# Designing a minibinder against a DUF2087 protein

The target, a DUF2087 domain-containing protein from Microbacteriaceae: MSKFRPRDEYEALVYVIEFLARRHPAIDEDVIVGIVAEELERTSSVTVRSYIPELVERNTRRRLRDSVTPTAH

The starting binder, 74 residues long: SPEKKRLLMEEILEIIHAAKKMPPTEENLDELKKSFSDAKEKYNFDPSWGKVLFIVPLAIKDFKERIARAKAAQ

In silico complex, binder last:
């Protein structure tokens, strides 16, 4: 069965990290993990829990777009 | 190794999927923790693997919350 669709919120969060890392190759994956963790912590009041990975992705993507990216260049 | 990092992450997710079917008891929490520990040893876990450091404590925290909810319903 395909890994294309996540089976739960944990797998969805891992896929979000991997997706964002591929989209932002100049950003260390562990920086992305840190931002995802912060945004997830901010969701404690969200009633519909299945929405949490999409919300975390959106907010993390916005922060990555707005931040100064450290590069190996 | 990148292959061991990928394999560990996949096994962690399988452990979590199985844990969702476990009754939320302290005994099963201990088994969950042991399963994570065994998987980390099997693949020579490196503390720089941030995805594992993020996901494992999250799953443990959520399992503890399931235990707390089950106790409150008694």
């Amino acid at each position: 069965m395909s890994k294309f669709r996540p089976r739960d919120e944990y797998e969805a969060l891992v896929y979000v990290i991997e997706f964002l890392a591929r989209r932002h190759p100049a950003i260390d994956e562990d920086v992305i993990v840190g931002i995802v963790a912060e945004e997830l912590e901010r969701t404690s009041s969200v009633t519909v829990r299945s929405y949490i990975p999409e919300l975390v992705e959106r907010n993390t993507r916005r922060r990555l777009r707005d931040s100064v990216t450290p590069t190996a260049h | 190794s990148p292959e061991k990092k990928r394999l560990l992450m996949e096994e962690i997710l399988e452990i979590i999927h199985a844990a969702k079917k476990m009754p939320p008891t302290e005994e099963n929490l201990d088994e969950l923790k042991k399963s994570f520990s065994d998987a980390k040893e099997k693949y020579n876990f490196d503390p720089s693997w941030g995805k594992v450091l993020f996901i494992v404590p999250l799953a443990i925290k959520d399992f503890k919350e399931r235990i707390a909810r089950a106790k409150a319903a008694q």

The site spans a target loop bearing Arg7 and Asp8 and the helices that follow. Tyr10, Leu13, Val14, Ile17, Val33, Val36, Ala37 and Leu40 form a largely nonpolar surface, bordered by acidic residues including Glu11, Glu18, Glu29 and Asp30. The binder meets it with helices 1 and 3.

Every structure and binding effect here is a computed estimate, and none has been measured. Each step mutates the baseline, meaning the best binder so far.

## 1. Phe54Tyr

Binder Phe54, on helix 3, lies against target Leu13, Ile17, Val33, Val36, Ala37 and Leu40. What does an added hydroxyl do?

Computed binding drops sharply, and the binder can no longer be placed reliably. This nonpolar pocket probably offers the hydroxyl neither room nor a hydrogen-bond partner.

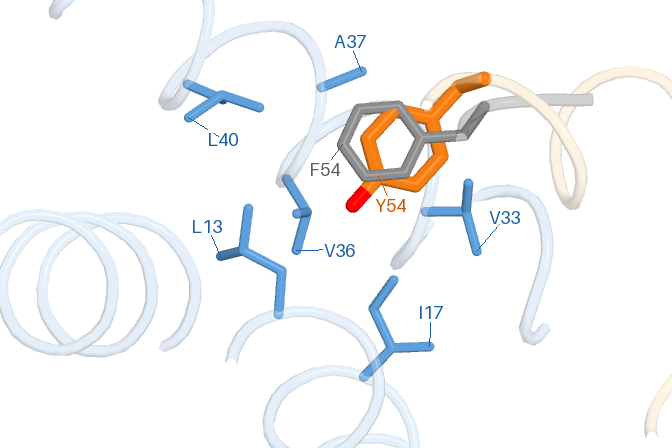
Phe54Tyr among target Leu13, Ile17, Val33, Val36, Ala37 and Leu40, with the old side chain gray, the new one orange and target residues blue. Only one of the repeated predictions is pictured each time, with dashes for its possible hydrogen bonds; the text follows the consensus of the predictions, so the two can differ.

## 2. Leu13Ala

On helix 1, binder Leu13 touches target Tyr10, Glu11 and Val14. How does a smaller side chain fare?

It underperforms in silico. The binder shifts, alanine meets target Arg7 instead, and binder Ile16 leaves target Tyr10. Leucine's bulk likely helps seat the helix.

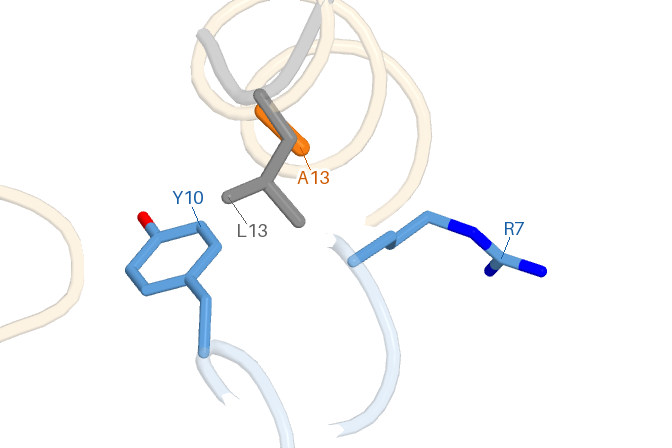
Leu13Ala with target Arg7 and Tyr10, the old binder overlaid on the new pose.

## 3. Ile16Met and Leu58Asn

Binder Ile16 (helix 1) and Leu58 (helix 3) both contact target Tyr10, and Leu58 also reaches target Leu40. What follows from changing both?

The pair ranks worse. Both new residues touch Tyr10, but the Leu40 contact disappears. Polar asparagine may suit this greasy surface poorly, though either mutation could be responsible.

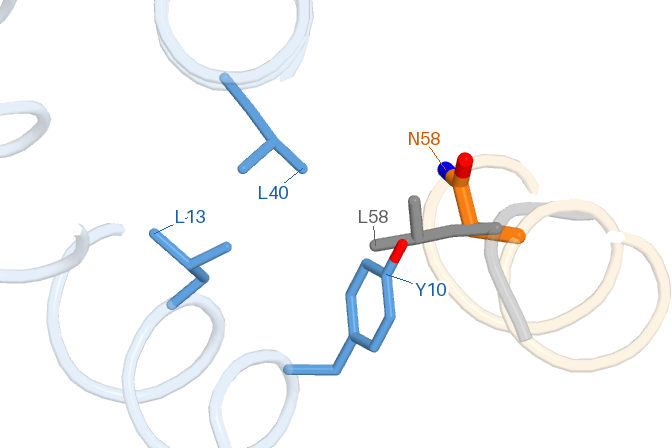
Leu58Asn beside target Tyr10, Leu13 and Leu40.

## 4. Lys51Ser

Binder Lys51, on helix 3, rests on target Ile17 and forms salt bridges with Glu18 and Glu29. How much does its charge matter?

Computed binding is essentially unchanged, and the baseline stays. Serine retains only the Ile17 contact, while binder Lys20 gains a salt bridge to target Asp8. The lost bridges may be worth little, or the new one may compensate.

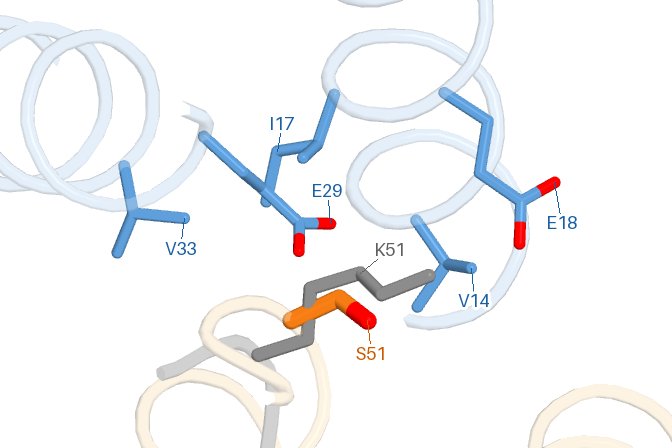
Lys51Ser near target Ile17, Glu18 and Glu29.

## 5. Lys51Arg and Ile55Leu

Binder Lys51 bridges to target Glu18 and Glu29, and Ile55, a turn further along, touches target Val14. What do two conservative swaps do?

Together they are predicted to impair binding. Arginine loses both bridges and only grazes target Val33 and Gly34, while leucine contacts Tyr10 instead of Val14. Shape may matter here even when charge and hydrophobicity are preserved.

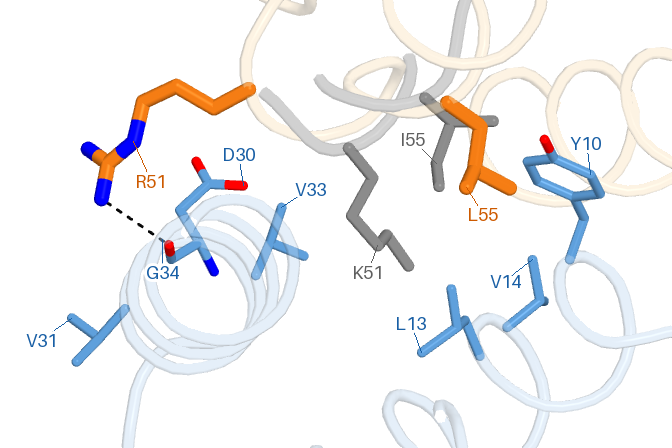
Lys51Arg and Ile55Leu with target Tyr10, Val14, Val33 and Gly34, the old binder overlaid on the new pose.

## 6. Glu14Lys and Ile55Val

Binder Glu14, on helix 1, pairs with target Arg7, and Ile55 sits on target Val14. What happens when one reverses charge and the other shrinks?

The design ranks far worse, with no dependable binding arrangement. Repulsion from Arg7 and thinner nonpolar packing are both plausible causes, but cannot be separated.

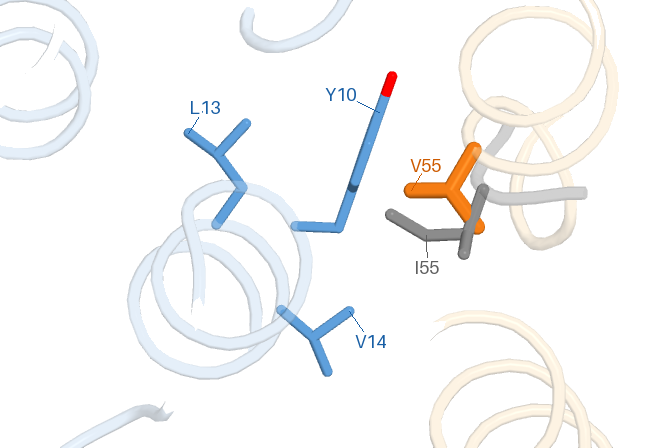
Ile55Val near target Tyr10, Leu13 and Val14.

## 7. Met9Pro and Phe54Met

Binder Met9, on helix 1, leans on target Val14, while Phe54 fills the nonpolar pocket. How do proline and methionine compare?

Computed binding goes down. Proline hardly reaches Val14, and the new methionine keeps only target Ile17 and Val36 as neighbors. An underfilled pocket could explain this, as could proline's tendency to disrupt helices.

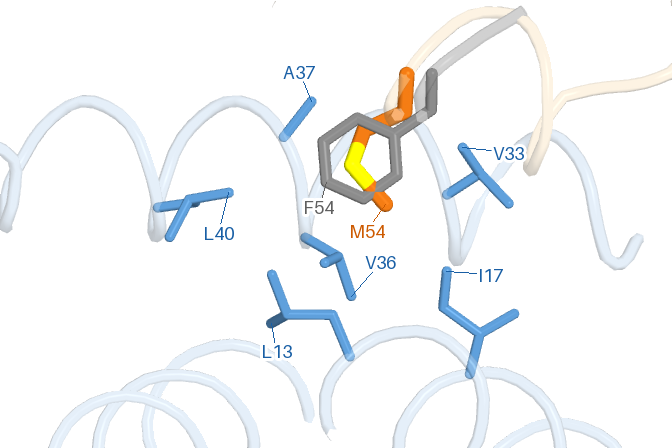
Phe54Met among target Leu13, Ile17, Val33, Val36, Ala37 and Leu40.

## 8. Lys20Gln and Asn44Gly

Binder Lys20, on helix 1, touches target Asp8 and forms a salt bridge with Glu9. Binder Asn44 lies in a loop with no lasting target contact. What do these mutations bring?

They outperform the baseline in silico, and both carry forward. Glutamine gives up the bridge but hydrogen-bonds to Asp8, which may suit this edge better. Glycine remains off the interface, though it could help by easing the loop's turn.

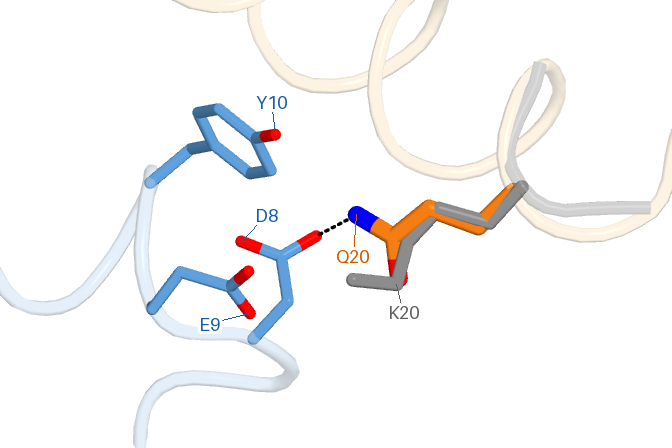
Lys20Gln beside target Asp8, Glu9 and Tyr10.

## 9. His17Ala

Binder His17, on helix 1, lies against target Arg7. Does its ring matter?

Removing it is predicted to impair binding. Alanine still touches Arg7, but binder Gln20 loses its hydrogen bond to target Asp8, and new contacts elsewhere evidently do not compensate. Histidine may help position this end of the helix against the target loop.

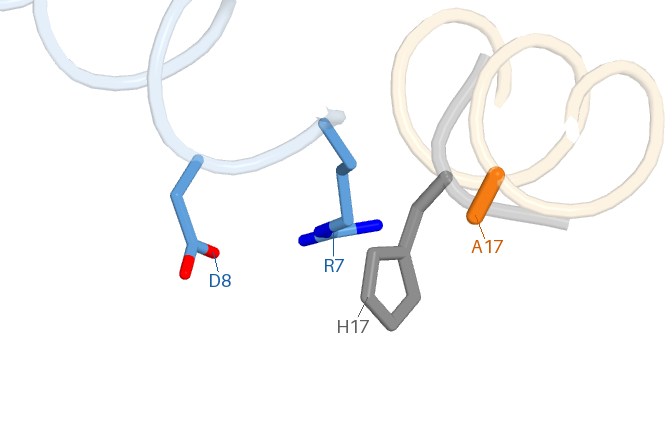
His17Ala beside target Arg7 and Asp8.

## 10. Lys51Arg

Binder Lys51 contacts target Ile17, Glu18 and Glu29. What does arginine do on its own?

It ranks worse, keeping the Glu29 salt bridge but losing Glu18 and Ile17. Since uncharged serine keeps the Ile17 contact and is tolerated, arginine's problem is more likely fit than a missing bridge.

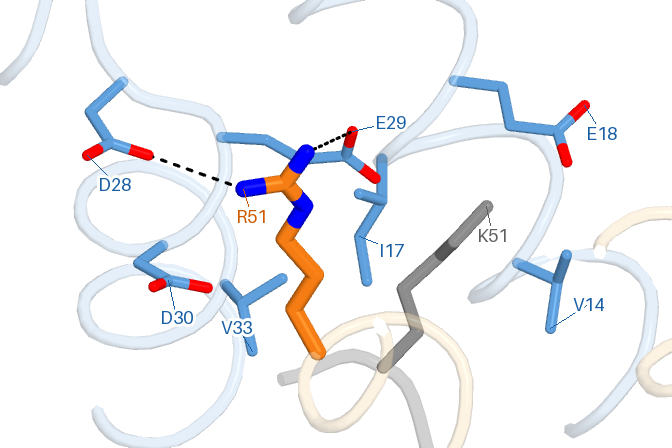
Lys51Arg near target Ile17, Glu18 and Glu29.

## 11. Gly50Ala

Binder Gly50, on helix 3, makes a backbone hydrogen bond to target Asp30. What difference does a methyl group make?

Computed binding goes up, and Ala50 joins the baseline. Packing against target Asp30 and Val33 replaces the hydrogen bond. The methyl probably fills a small gap, and alanine also favors a helix more than glycine does.

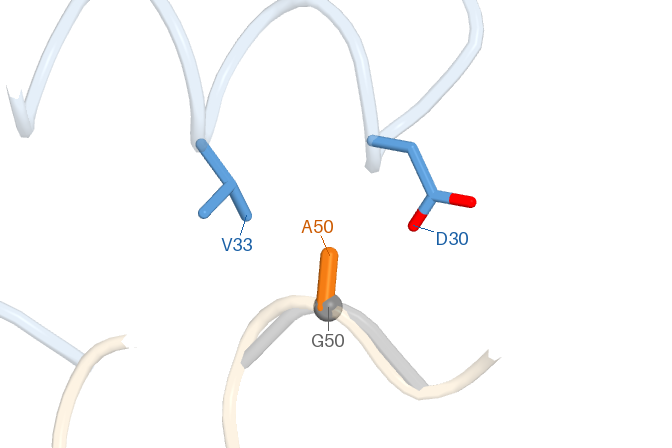
Gly50Ala beside target Asp30 and Val33.

## 12. Met9Gln and Lys33Ile

Binder Met9 touches target Val14, whereas Lys33, on helix 2, has no persistent target contact. What is the effect of replacing both?

The pair underperforms by a wide margin in silico. Glutamine keeps Val14 and adds a hydrogen bond to target Glu18, while Ile33 stays off the interface. Binder Ile55 loses a contact with target Tyr10, but the contacts hardly explain so large a drop.

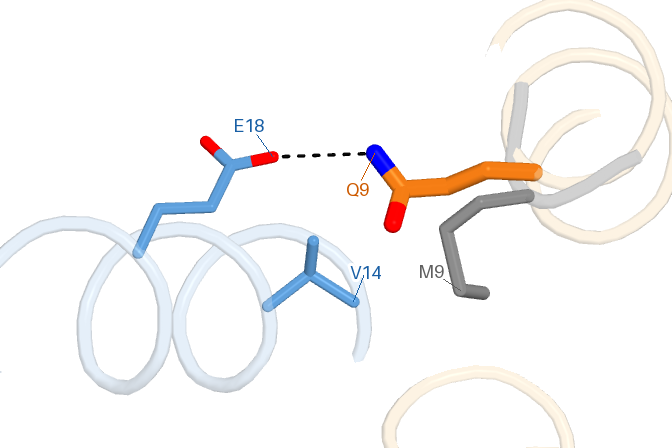
Met9Gln beside target Val14 and Glu18.

## 13. Ala50Phe and Phe54Leu

Binder Ala50 touches target Asp30 and Val33, next to the pocket holding Phe54. What if the aromatic ring moves back one turn?

The design ranks worse. Phe50 has the same partners as alanine, while Leu54 reaches only target Val33 and Ala37. Poorer pocket filling is a likely cause, although the bulk at position 50 may contribute.

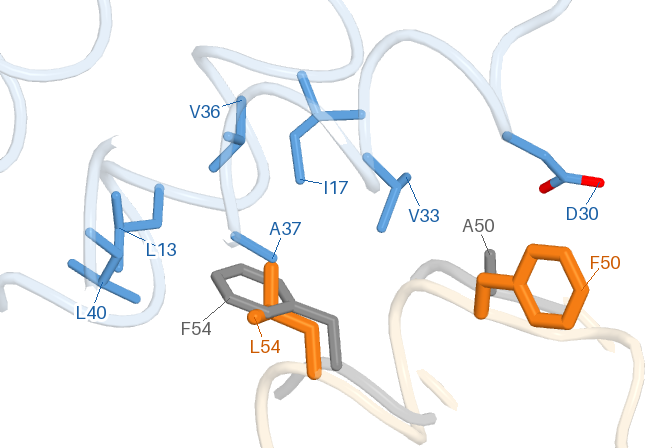
Ala50Phe and Phe54Leu with target Asp30, Val33, Ala37 and neighboring residues.

## 14. Trp49Ser and Asp62Asn

Binder Trp49 is a loop residue with no stable target contact. Binder Asp62, on helix 3, touches and hydrogen-bonds to target Tyr10, close to Glu9. How do serine and asparagine fare?

They are predicted to improve binding, and both enter the baseline. Asparagine keeps the hydrogen bond while removing a negative charge near Glu9, plausibly relieving repulsion. Serine stays clear of the target, and its share of the gain is unknown.

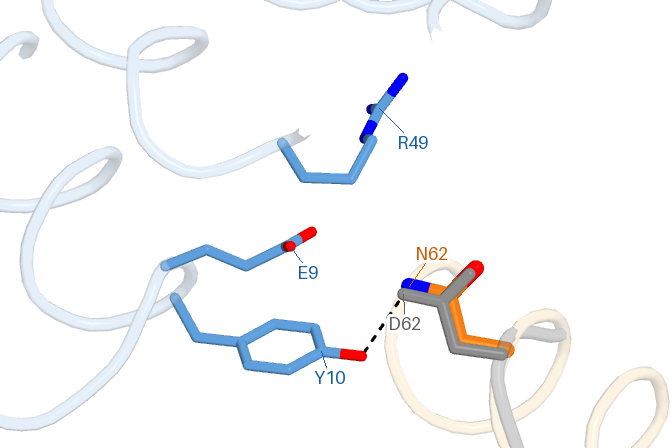
Asp62Asn near target Glu9, Tyr10 and Arg49.

## 15. Leu13Tyr

Binder Leu13 nestles against target Tyr10, Glu11 and Val14. How does a larger side chain fare?

Computed binding falls steeply. Of those partners, tyrosine retains only Glu11. Taken with the alanine result, this suggests a niche that fits a medium-sized nonpolar residue.

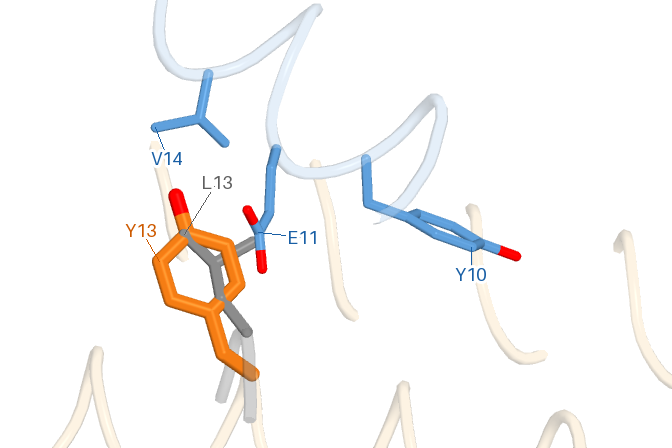
Leu13Tyr beside target Tyr10, Glu11 and Val14.

## 16. Glu14Gln

Binder Glu14 forms a salt bridge with target Arg7 but also sits near the like-charged Glu11. What does neutralizing it do?

The design ranks about level, so the baseline keeps glutamate. Glutamine hydrogen-bonds to Arg7, and the lost attraction may be offset by the lost repulsion.

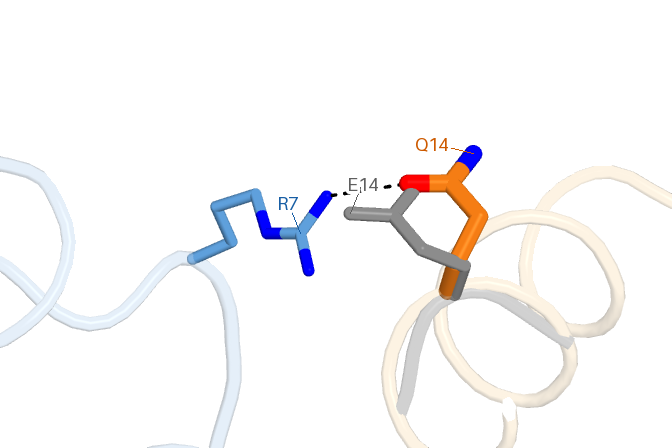
Glu14Gln beside target Arg7.

## 17. Glu14Tyr and Phe54Tyr

Binder Glu14 pairs with target Arg7, and Phe54 occupies the nonpolar pocket. What happens with tyrosine at both?

The design ranks far worse, and its position on the target is uncertain. Phe54Tyr alone does the same in step 1, so little can be inferred about Tyr14.

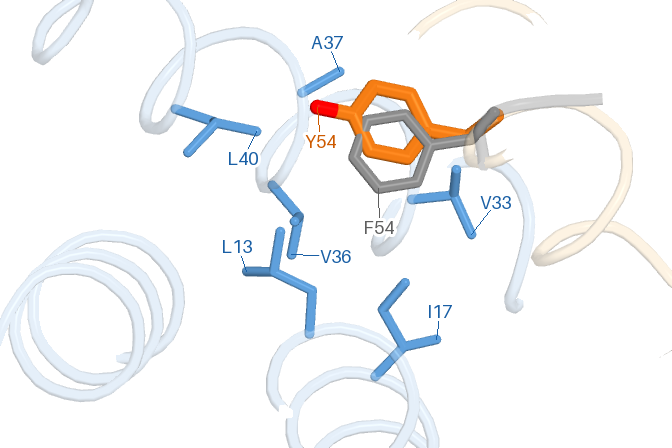
Phe54Tyr among target Leu13, Ile17, Val33, Val36, Ala37 and Leu40.

## 18. Leu13Tyr and Ile55Val

Binder Leu13 and Ile55 both touch target Tyr10 and Val14, and Leu13 also meets Glu11. What comes of enlarging one and shrinking the other?

The combination is predicted to impair binding severely. Tyrosine loses Tyr10 and valine loses Val14. The smaller neighbor evidently fails to rescue Tyr13, which could account for the drop by itself.

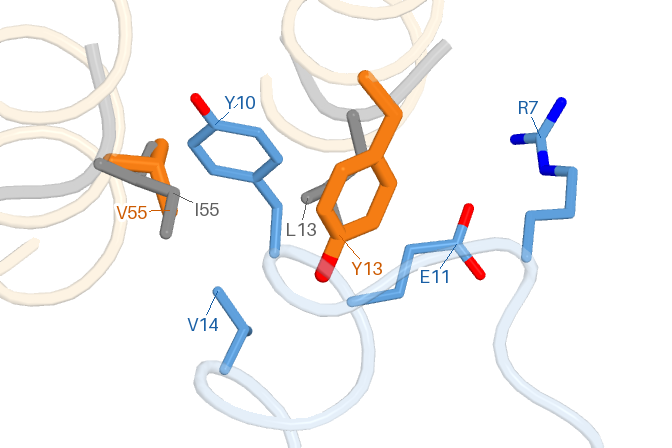
Leu13Tyr and Ile55Val with target Arg7, Tyr10, Glu11 and Val14.

## The resulting design

The best binder overall comes from step 14: SPEKKRLLMEEILEIIHAAQKMPPTEENLDELKKSFSDAKEKYGFDPSSAKVLFIVPLAIKNFKERIARAKAAQ

It carries Lys20Gln, Asn44Gly, Trp49Ser, Gly50Ala and Asp62Asn, ranks far better than the start, and has a confidently predicted interface.

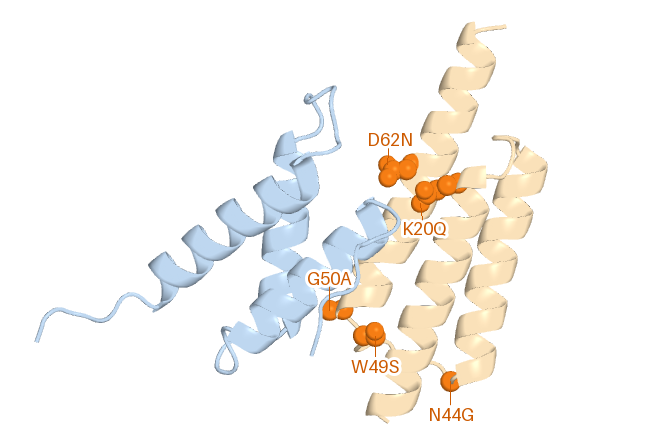
The final complex, with the target pale blue, the binder pale orange and the side chains that differ from the start as orange spheres.

## What this target wants

The predictions favor a closely fitted nonpolar center. Binder Phe54 fills the pocket between the target's helices, and binder Leu13 covers target Tyr10 and Val14. Binder Met9, Ile16, Ile55 and Leu58 complete the packing, though they are only ever changed alongside other residues. Alanine at binder position 50 adds a favorable contact with target Val33.

At the rim, the predictions favor binder His17 against target Arg7. The preferred designs also use neutral amides as hydrogen-bond partners, Gln20 for target Asp8 and Asn62 for target Tyr10, although each arrives with a loop mutation. Individual salt bridges seem less important, since binder position 14 tolerates glutamine and position 51 tolerates serine.

The clearest things to avoid, as modelled, are tyrosine at binder positions 13 and 54, alanine at 13 and 17, and arginine at 51. Smaller nonpolar residues at 54 also look unpromising, on the weaker evidence of paired mutations.